# Mutations in a minibinder against a Paenibacillus guanylyltransferase

The starting design is a helical minibinder of 63 residues, modelled against the probable molybdenum cofactor guanylyltransferase from Paenibacillus.

Target sequence: MPSSLKYTGIILAGGQSSRMGQNKALLPIDDHTIIERVAKALKPTVSSLWIAGNHNADYSFLKLSEVPDIFPGQGPLSGLHTALSQISSEWYAVSACDLPFASTVLMQYLIEQTRIEGIQAVIPMQHGRIHPLYAVYHYSVLPSLQTALAHNQLRVRDWLDQQQVKYVEIESLYDPNVKEVSSFQSISEYSLYNMNDPQSYEHVLHLLEQYPSLV

Starting design: MSRLERFAEALREVAERFPEPAAALLEALRRGNRSGFKPSKLWGQPPEFHRAIVEAQRRRRRQ

Predicted complex (target, then binder):
Amino acid sequence: MPSSLKYTGIILAGGQSSRMGQNKALLPIDDHTIIERVAKALKPTVSSLWIAGNHNADYSFLKLSEVPDIFPGQGPLSGLHTALSQISSEWYAVSACDLPFASTVLMQYLIEQTRIEGIQAVIPMQHGRIHPLYAVYHYSVLPSLQTALAHNQLRVRDWLDQQQVKYVEIESLYDPNVKEVSSFQSISEYSLYNMNDPQSYEHVLHLLEQYPSLV
Amino acid sequence: MSRLERFAEALREVAERFPEPAAALLEALRRGNRSGFKPSKLWGQPPEFHRAIVEAQRRRRRQ
């Protein structure tokens, strides 16, 4: 399908990944790191895939292009700016690197929503919470993003209110009673689950013991 | 082979390069089920140890 030729994939590797003296993106889940699981989820949806904002980590095993952090981190908007300012594309399919159950099907669905005329971003929601770092952005958001960062106006929701956004409530896209489904082939209640501390890592491992099909 | 058994075999493989963290995790697994294994034992370890574990598990995986 020609839609994948308009979309560049971005894995955001900057920000707080080195907080507490380790790189969470490299934590093992079976025979893959977290960042490998994200890369595998995004790769089929895009024409190329990049790592943005890497500072000191060795991601050469992914065999992906990288761009450096040129706007030192001030939260999630800084990573997005790093990618959009250095990589030329019409649309960007963006993921943080802490989504162990990142869903190819969810990203495909978000990409399909970009066909709505005038939309500048497609942002998923779950239980009232937006997930702006598993989302699709048009290049036209860049000027306001640059302004927000220059003025230290870093609240993501405030910035998104300036854009033409399609919000997607993902609860309508999965059956909450079906747990054991491959994230490559479906959307689940875990598709947007962030792994950001030892307890969430333990939870991820527990879920995979109960539901081995969660990719 | 179970997920935990595959993990334990990967730990034995990397133990020559990372004897202390591998031994601690193998001991936790030997004590029993999940109550003996704590993800925090992985969380604070260097990225090289994490990559070694992943590579060991990949080599042992059958298609």
């Amino acid at each position: 399908m020609p839609s994948s030729l308009k979309y560049t994939g971005i894995i955001l590797a900057g920000g707080q990944s080195s907080r507490m003296g380790q790189n969470k993106a490299l934590l093992p889940i079976d025979d893959h790191t977290i960042i490998e699981r994200v890369a595998k989820a995004l790769k089929p949806t895009v024409s190329s895939l990049w790592i943005a904002g890497n500072h000191n980590a060795d991601y050469s095993f992914l065999k992906l292009s990288e761009v450096p952090d040129i706007f030192p981190g001030q939260g999630p908007l800084s990573g997005l700016h790093t990618a959009l300012s250095q990589i030329s594309s019409e649309w960007y399919a963006v993921s943080a690197c802490d989504l162990p159950f990142a869903s190819t099907v969810l990203m495909q669905y978000l990409i399909e929503q970009t066909r709505i005329e005038g939309i500048q971003a497609v942002i998923p929601m779950q239980h009232g919470r937006i997930h702006p770092l598993y989302a699709v952005y048009h290049y036209s958001v860049l000027p306001s993003l640059q302004t927000a960062l220059a003025h230290n106006q870093l609240r993501v929701r405030d910035w998104l209110d300036q854009q033409q956004v399609k919000y997607v409530e993902i609860e309508s896209l999965y059956d909450p009673n079906v747990k054991e489904v491959s994230s490559f082939q479906s959307i689940s209640e875990y598709s947007l689950y962030n792994m950001n501390d030892p307890q969430s890592y333990e939870h991820v491992l527990h879920l995979l013991e109960q539901y081995p099909s969660l990719v | 082979m179970s997920r935990l058994e595959r993990f334990a075999e990967a730990l034995r493989e990397v133990a020559e390069r990372f004897p202390e963290p591998a031994a601690a995790l193998l001991e936790a697994l030997r004590r029993g089920n999940r109550s003996g294994f704590k993800p925090s034992k992985l969380w604070g370890q260097p990225p090289e140890f994490h990559r070694a574990i992943v590579e060991a598990q990949r080599r042992r995986r059958r298609q």

Binder helix 3 sets W43 among target residues that include K24, L27, P198 and Y201. Helix 4 follows the target loop from P28 to T33, presenting H50, I53 and V54 to P28 and arginines to the acidic D31 and E36. From helix 1, binder R3 forms salt bridges with target D30 and E209.

All structures and outcomes here come from computational prediction and scoring, and none has been checked by experiment. Each trial mutates the best design so far, called the reference, and is compared with it.

## Trial 1: P47G and Q57I

With P47G and Q57I, the design ranks better and becomes the reference. In helix 4, I57 gives up glutamine's hydrogen bond to the target D30 backbone but still lies against D30 and D31, and binder R61 gains a salt bridge to D30. G47, like the proline, only grazes target L26. Neither mutation can be credited alone.

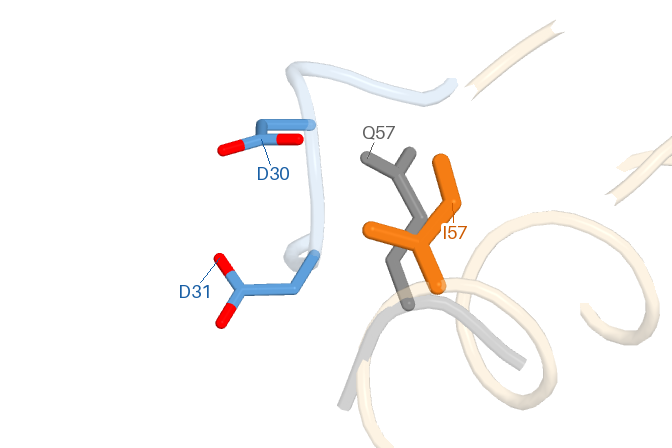
Q57I beside target D30 and D31, with the old side chain gray, the new one orange and target residues blue. In every panel, a dashed line is a polar contact in that particular model; the discussion ignores those that don't recur across predictions.

## Trial 2: P21E, G44N and I57L

Combining P21E, G44N and I57L gives a predicted loss. Binder position 21 stays off the interface, while N44 adds hydrogen bonds to target Q22. Binder position 57 and R3 both lose their packing against target D30, which may outweigh the new bonds.

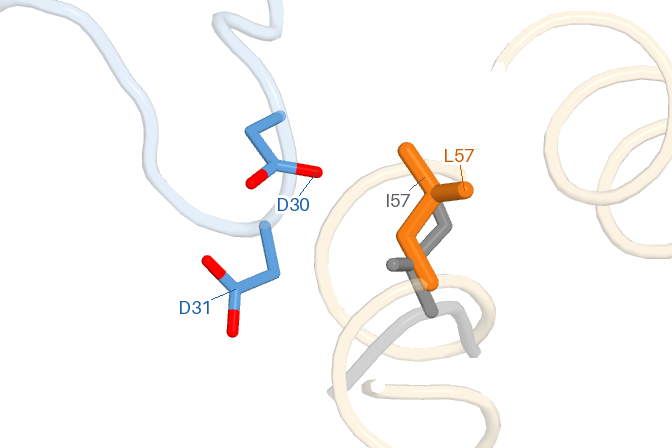
I57L beside target D30 and D31.

## Trial 3: S40M, G44T and R61Y

The modelled interface deteriorates sharply with S40M, G44T and R61Y, and the binder cannot be placed reliably. Tyrosine cannot reproduce R61's salt bridges to target D30 and D31. The other mutations enlarge small helix 3 residues near target P198 and Q22, so crowding may also contribute.

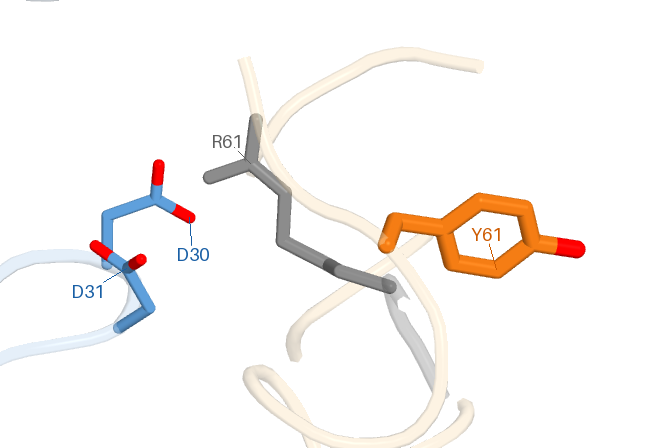
R61Y near target D30 and D31.

## Trial 4: E48P

E48P leaves the ranking essentially unchanged and is not kept. Neither residue at this helix 4 position makes a lasting target contact. Elsewhere, binder S40 gains hydrogen bonds to target E202, and binder P39 replaces F37 against target L205, without net benefit.

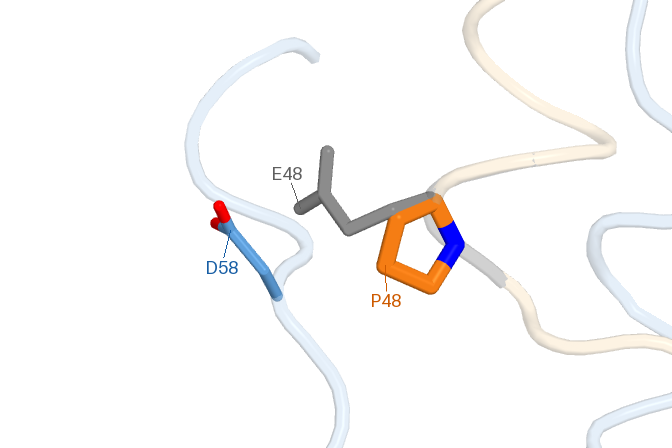
E48P with target D58.

## Trial 5: V54R

V54R ranks far worse. The binder's valine fits among target P28, D31, H32 and T33, whereas the arginine variant has no dependable placement. Despite the acidic residues nearby, this site probably lacks room for a long, charged side chain.

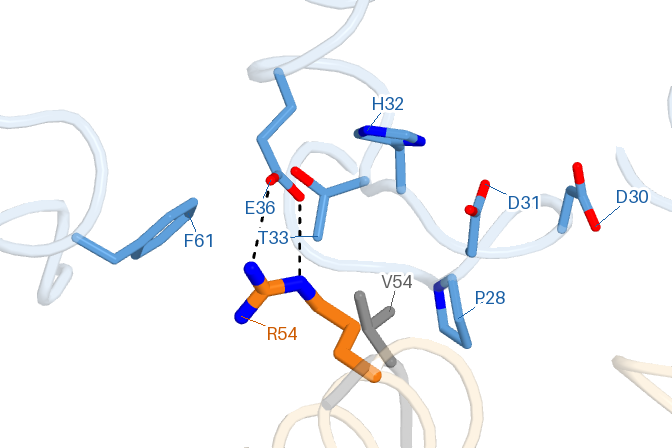
V54R among target P28, D31, H32 and T33.

## Trial 6: W43L, Q45H and R58N

Together, W43L, Q45H and R58N produce a large predicted loss and leave the binding mode uncertain. Leucine probably cannot span the surface that tryptophan covers between target K24 and Y201. Asparagine lacks the charge behind R58's salt bridge to target E36, while binder Q45 only brushes target Q22 in the reference. The three effects cannot be separated.

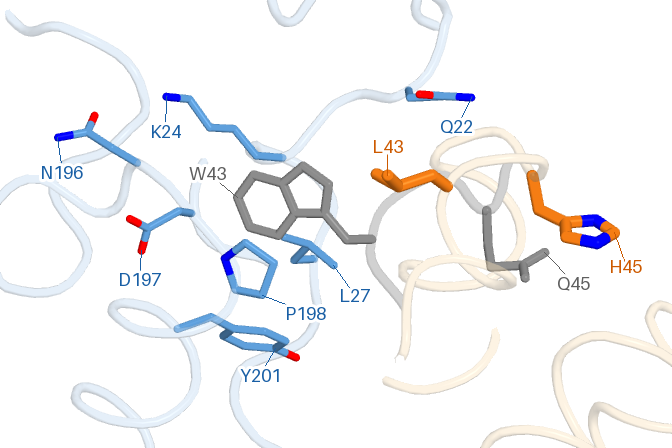
W43L and Q45H overlaid on the reference pose, with target Q22, K24, L27, P198 and Y201.

## Trial 7: G47L

G47L is far inferior by the score. The binder's glycine makes only light contact with target L26, and with leucine the prediction settles on no clear arrangement. A plausible reading is that helix 4 passes too close to the target here for a bulky side chain.

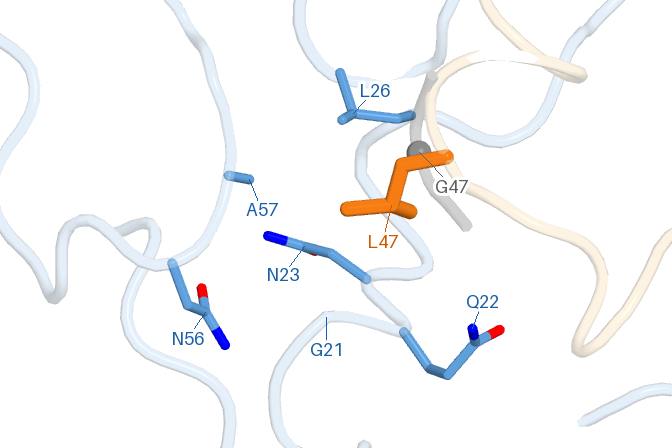
G47L near target G21, Q22, N23 and L26.

## Trial 8: R3D and I53V

The pair R3D and I53V ranks far worse, and its placement is unresolved. In the reference, binder R3 rests against target D30 and hydrogen-bonds to the L208 backbone. Aspartate there may be repelled by target D30 and E209, while the shorter V53 may cover target P28 less well than isoleucine.

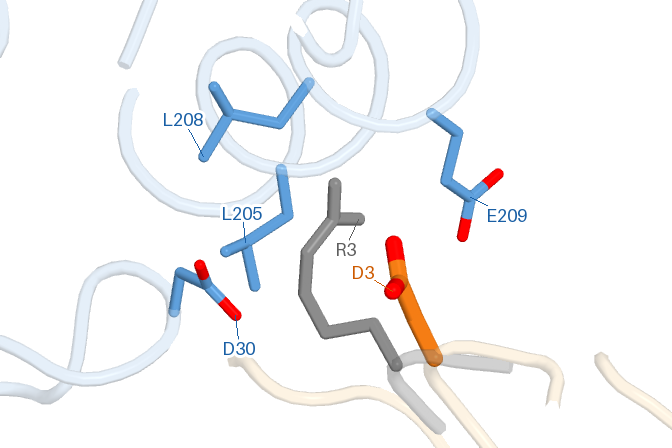
R3D with target D30, L205, L208 and E209.

## Trial 9: S40L

S40L causes a large predicted loss. The binder's serine in helix 3 just reaches target P198, and the leucine variant yields no trustworthy complex. As with methionine in trial 3, a larger nonpolar residue may keep this helix from seating.

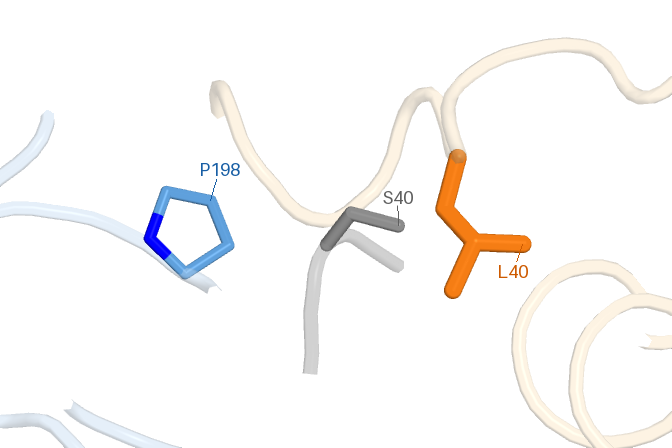
S40L overlaid on the reference pose, beside target P198.

## Trial 10: F37W, G47N and R61M

With F37W, G47N and R61M, the modelled interface deteriorates severely and the binder's position becomes uncertain. Tryptophan enlarges a binder loop residue lying on target L205, and asparagine adds bulk near target L26. Methionine removes the charge that pairs with target D30 and D31. Any of these could be responsible.

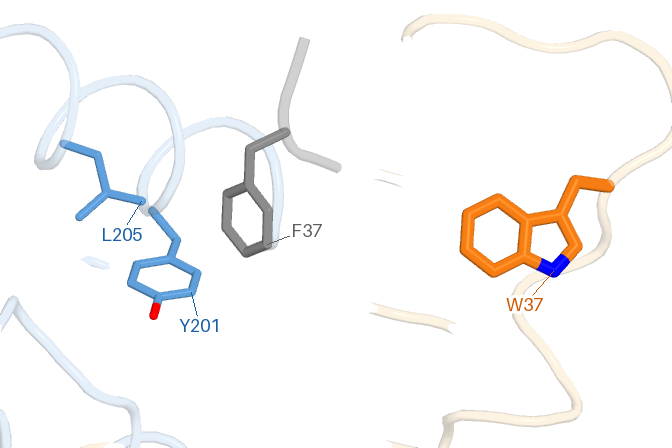
F37W overlaid on the reference pose, with target Y201 and L205.

## Trial 11: W43E and H50W

The variant carrying W43E and H50W is far inferior by the score and lacks a reliable pose. Glutamate puts a charge where the tryptophan ring meets target L27, P198 and Y201, probably a poor match. At binder position 50, tryptophan may overfill histidine's place against target L26, L27 and P28.

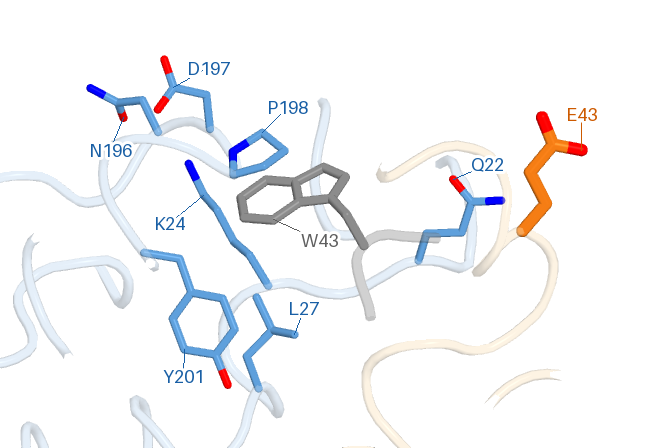
W43E overlaid on the reference pose, among target K24, L27, P198 and Y201.

## Trial 12: W43L and G44D

W43L with G44D ranks far worse, with no well-defined docking. Leucine again removes the binder's broad aromatic surface, while aspartate adds bulk and charge near target Q22. The parallel with trial 6 casts suspicion on W43L without isolating it.

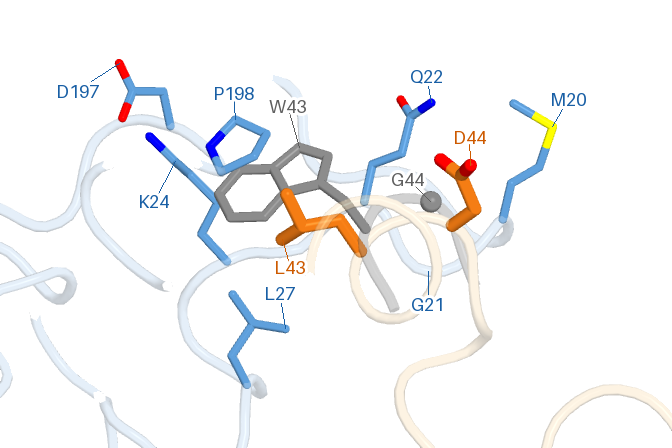
W43L and G44D near target Q22, K24, L27 and P198.

## Trial 13: W43D and I57N

A large predicted loss follows from W43D and I57N, and the new contacts cannot be read with confidence. Aspartate seems too small and polar to replace the binder's tryptophan. Asparagine may also cover target D30 and D31 less fully than isoleucine does.

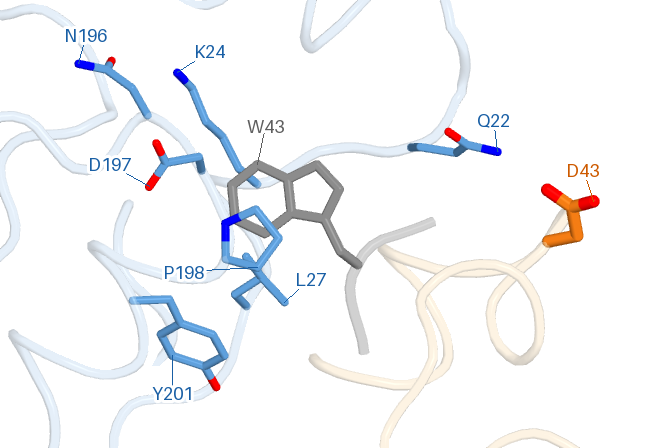
W43D overlaid on the reference pose, among target K24, L27, P198 and Y201.

## Trial 14: K41M

K41M is superior by the score and joins the reference. Neither lysine nor methionine at this helix 3 position touches the target consistently. Binder S40 gains hydrogen bonds to target E202, and binder P39 takes over target L205 from F37. The same shifts bring no benefit in trial 4, so the contacts do not explain this gain.

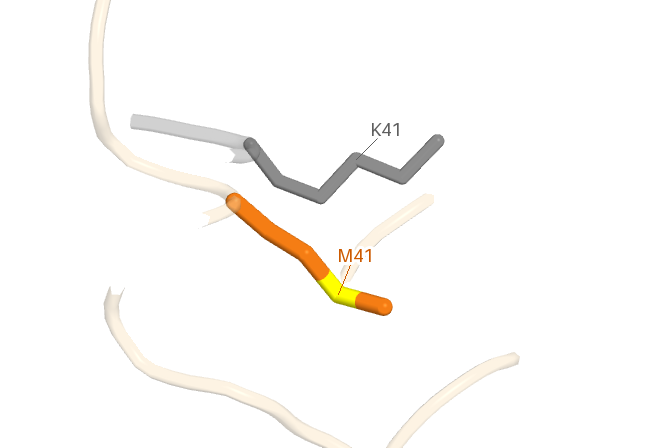
K41M, with no target residue near enough to draw.

## Trial 15: Q45M, H50N and V54A

The modelled interface improves with Q45M, H50N and V54A, and all three are carried forward. Binder M45, in a loop, skims target G21 as well as Q22. In helix 4, N50 keeps target L27 and P28 but loses L26, while A54 keeps P28 and H32 but loses D31 and T33.

Binder R51 now reaches target T33, and binder R3 regains its salt bridge to E209. Less favorably, binder E48 approaches the like-charged target D58, and binder P39 leaves Y201. Smaller side chains may let helix 4 settle closer, although no mutation is tested separately.

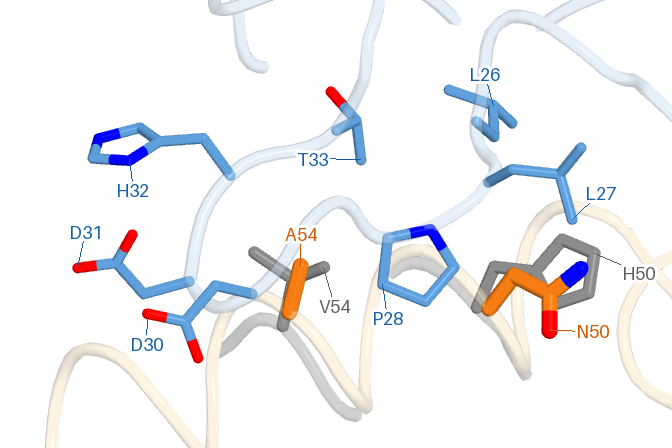
V54A and H50N with target L26, L27, P28, D31, H32 and T33.

## Trial 16: G47Q and I57N

Introducing G47Q and I57N makes the design rank far worse, so the reference stands. In that reference, binder G47 forms a backbone-to-backbone hydrogen bond with target G21, whereas Q47 lies against target N23 instead. N57 retains target D31 but loses D30. Binder S40 loses its hydrogen bonds to target E202, and binder R3 trades its E209 salt bridge for contacts with L208. Bulk at position 47 may displace the binder, consistent with trial 7, though I57N could contribute.

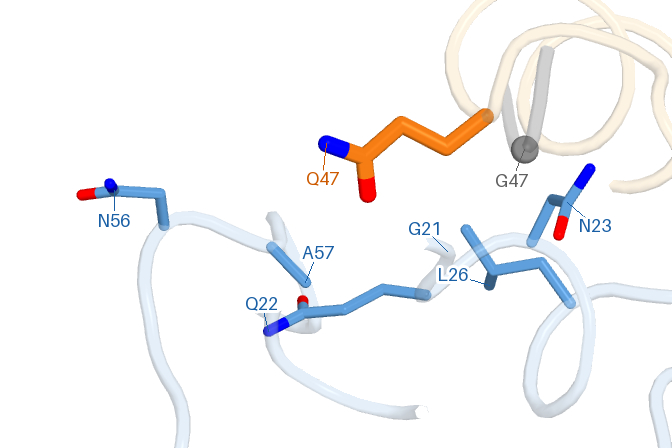
G47Q near target G21, Q22, N23 and L26.

## The final design and what the target favors

The best design comes from trial 15 and carries K41M, Q45M, P47G, H50N, V54A and Q57I. It ranks far better than the start, and its interface is predicted with confidence.

Final design: MSRLERFAEALREVAERFPEPAAALLEALRRGNRSGFKPSMLWGMPGEFNRAIAEAIRRRRRQ

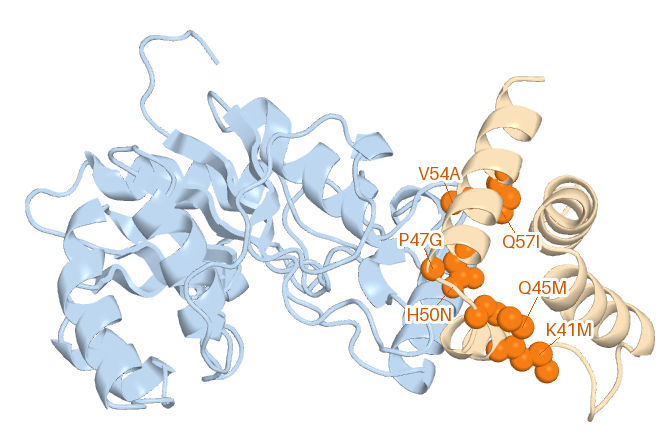
The final complex, with the target pale blue, the binder pale orange and side chains that differ from the start as orange spheres.

The predictions favor tryptophan at binder position 43, spread across target K24, L27, M195 to P198 and Y201. Every replacement ranks far worse, although each comes with other mutations. Nearby, binder P39 and L42 supply nonpolar packing, and the small, polar S40 hydrogen-bonds to target E202.

Along binder helix 4, the favored pattern is glycine at 47, compact residues such as asparagine at 50 and alanine at 54, and isoleucines at 53 and 57 against target P28, D30 and D31. Binder arginines at 3, 58 and 61 complement the target's acidic D30, D31, E36 and E209. Methionine at binder position 41 gives a predicted gain for unclear reasons.

The clearest things to avoid, each shown by a single mutation, are leucine at binder position 40 or 47 and arginine at 54, all probably too bulky. Combined mutations also argue against removing W43 or those three arginines, and against leucine or asparagine at 57.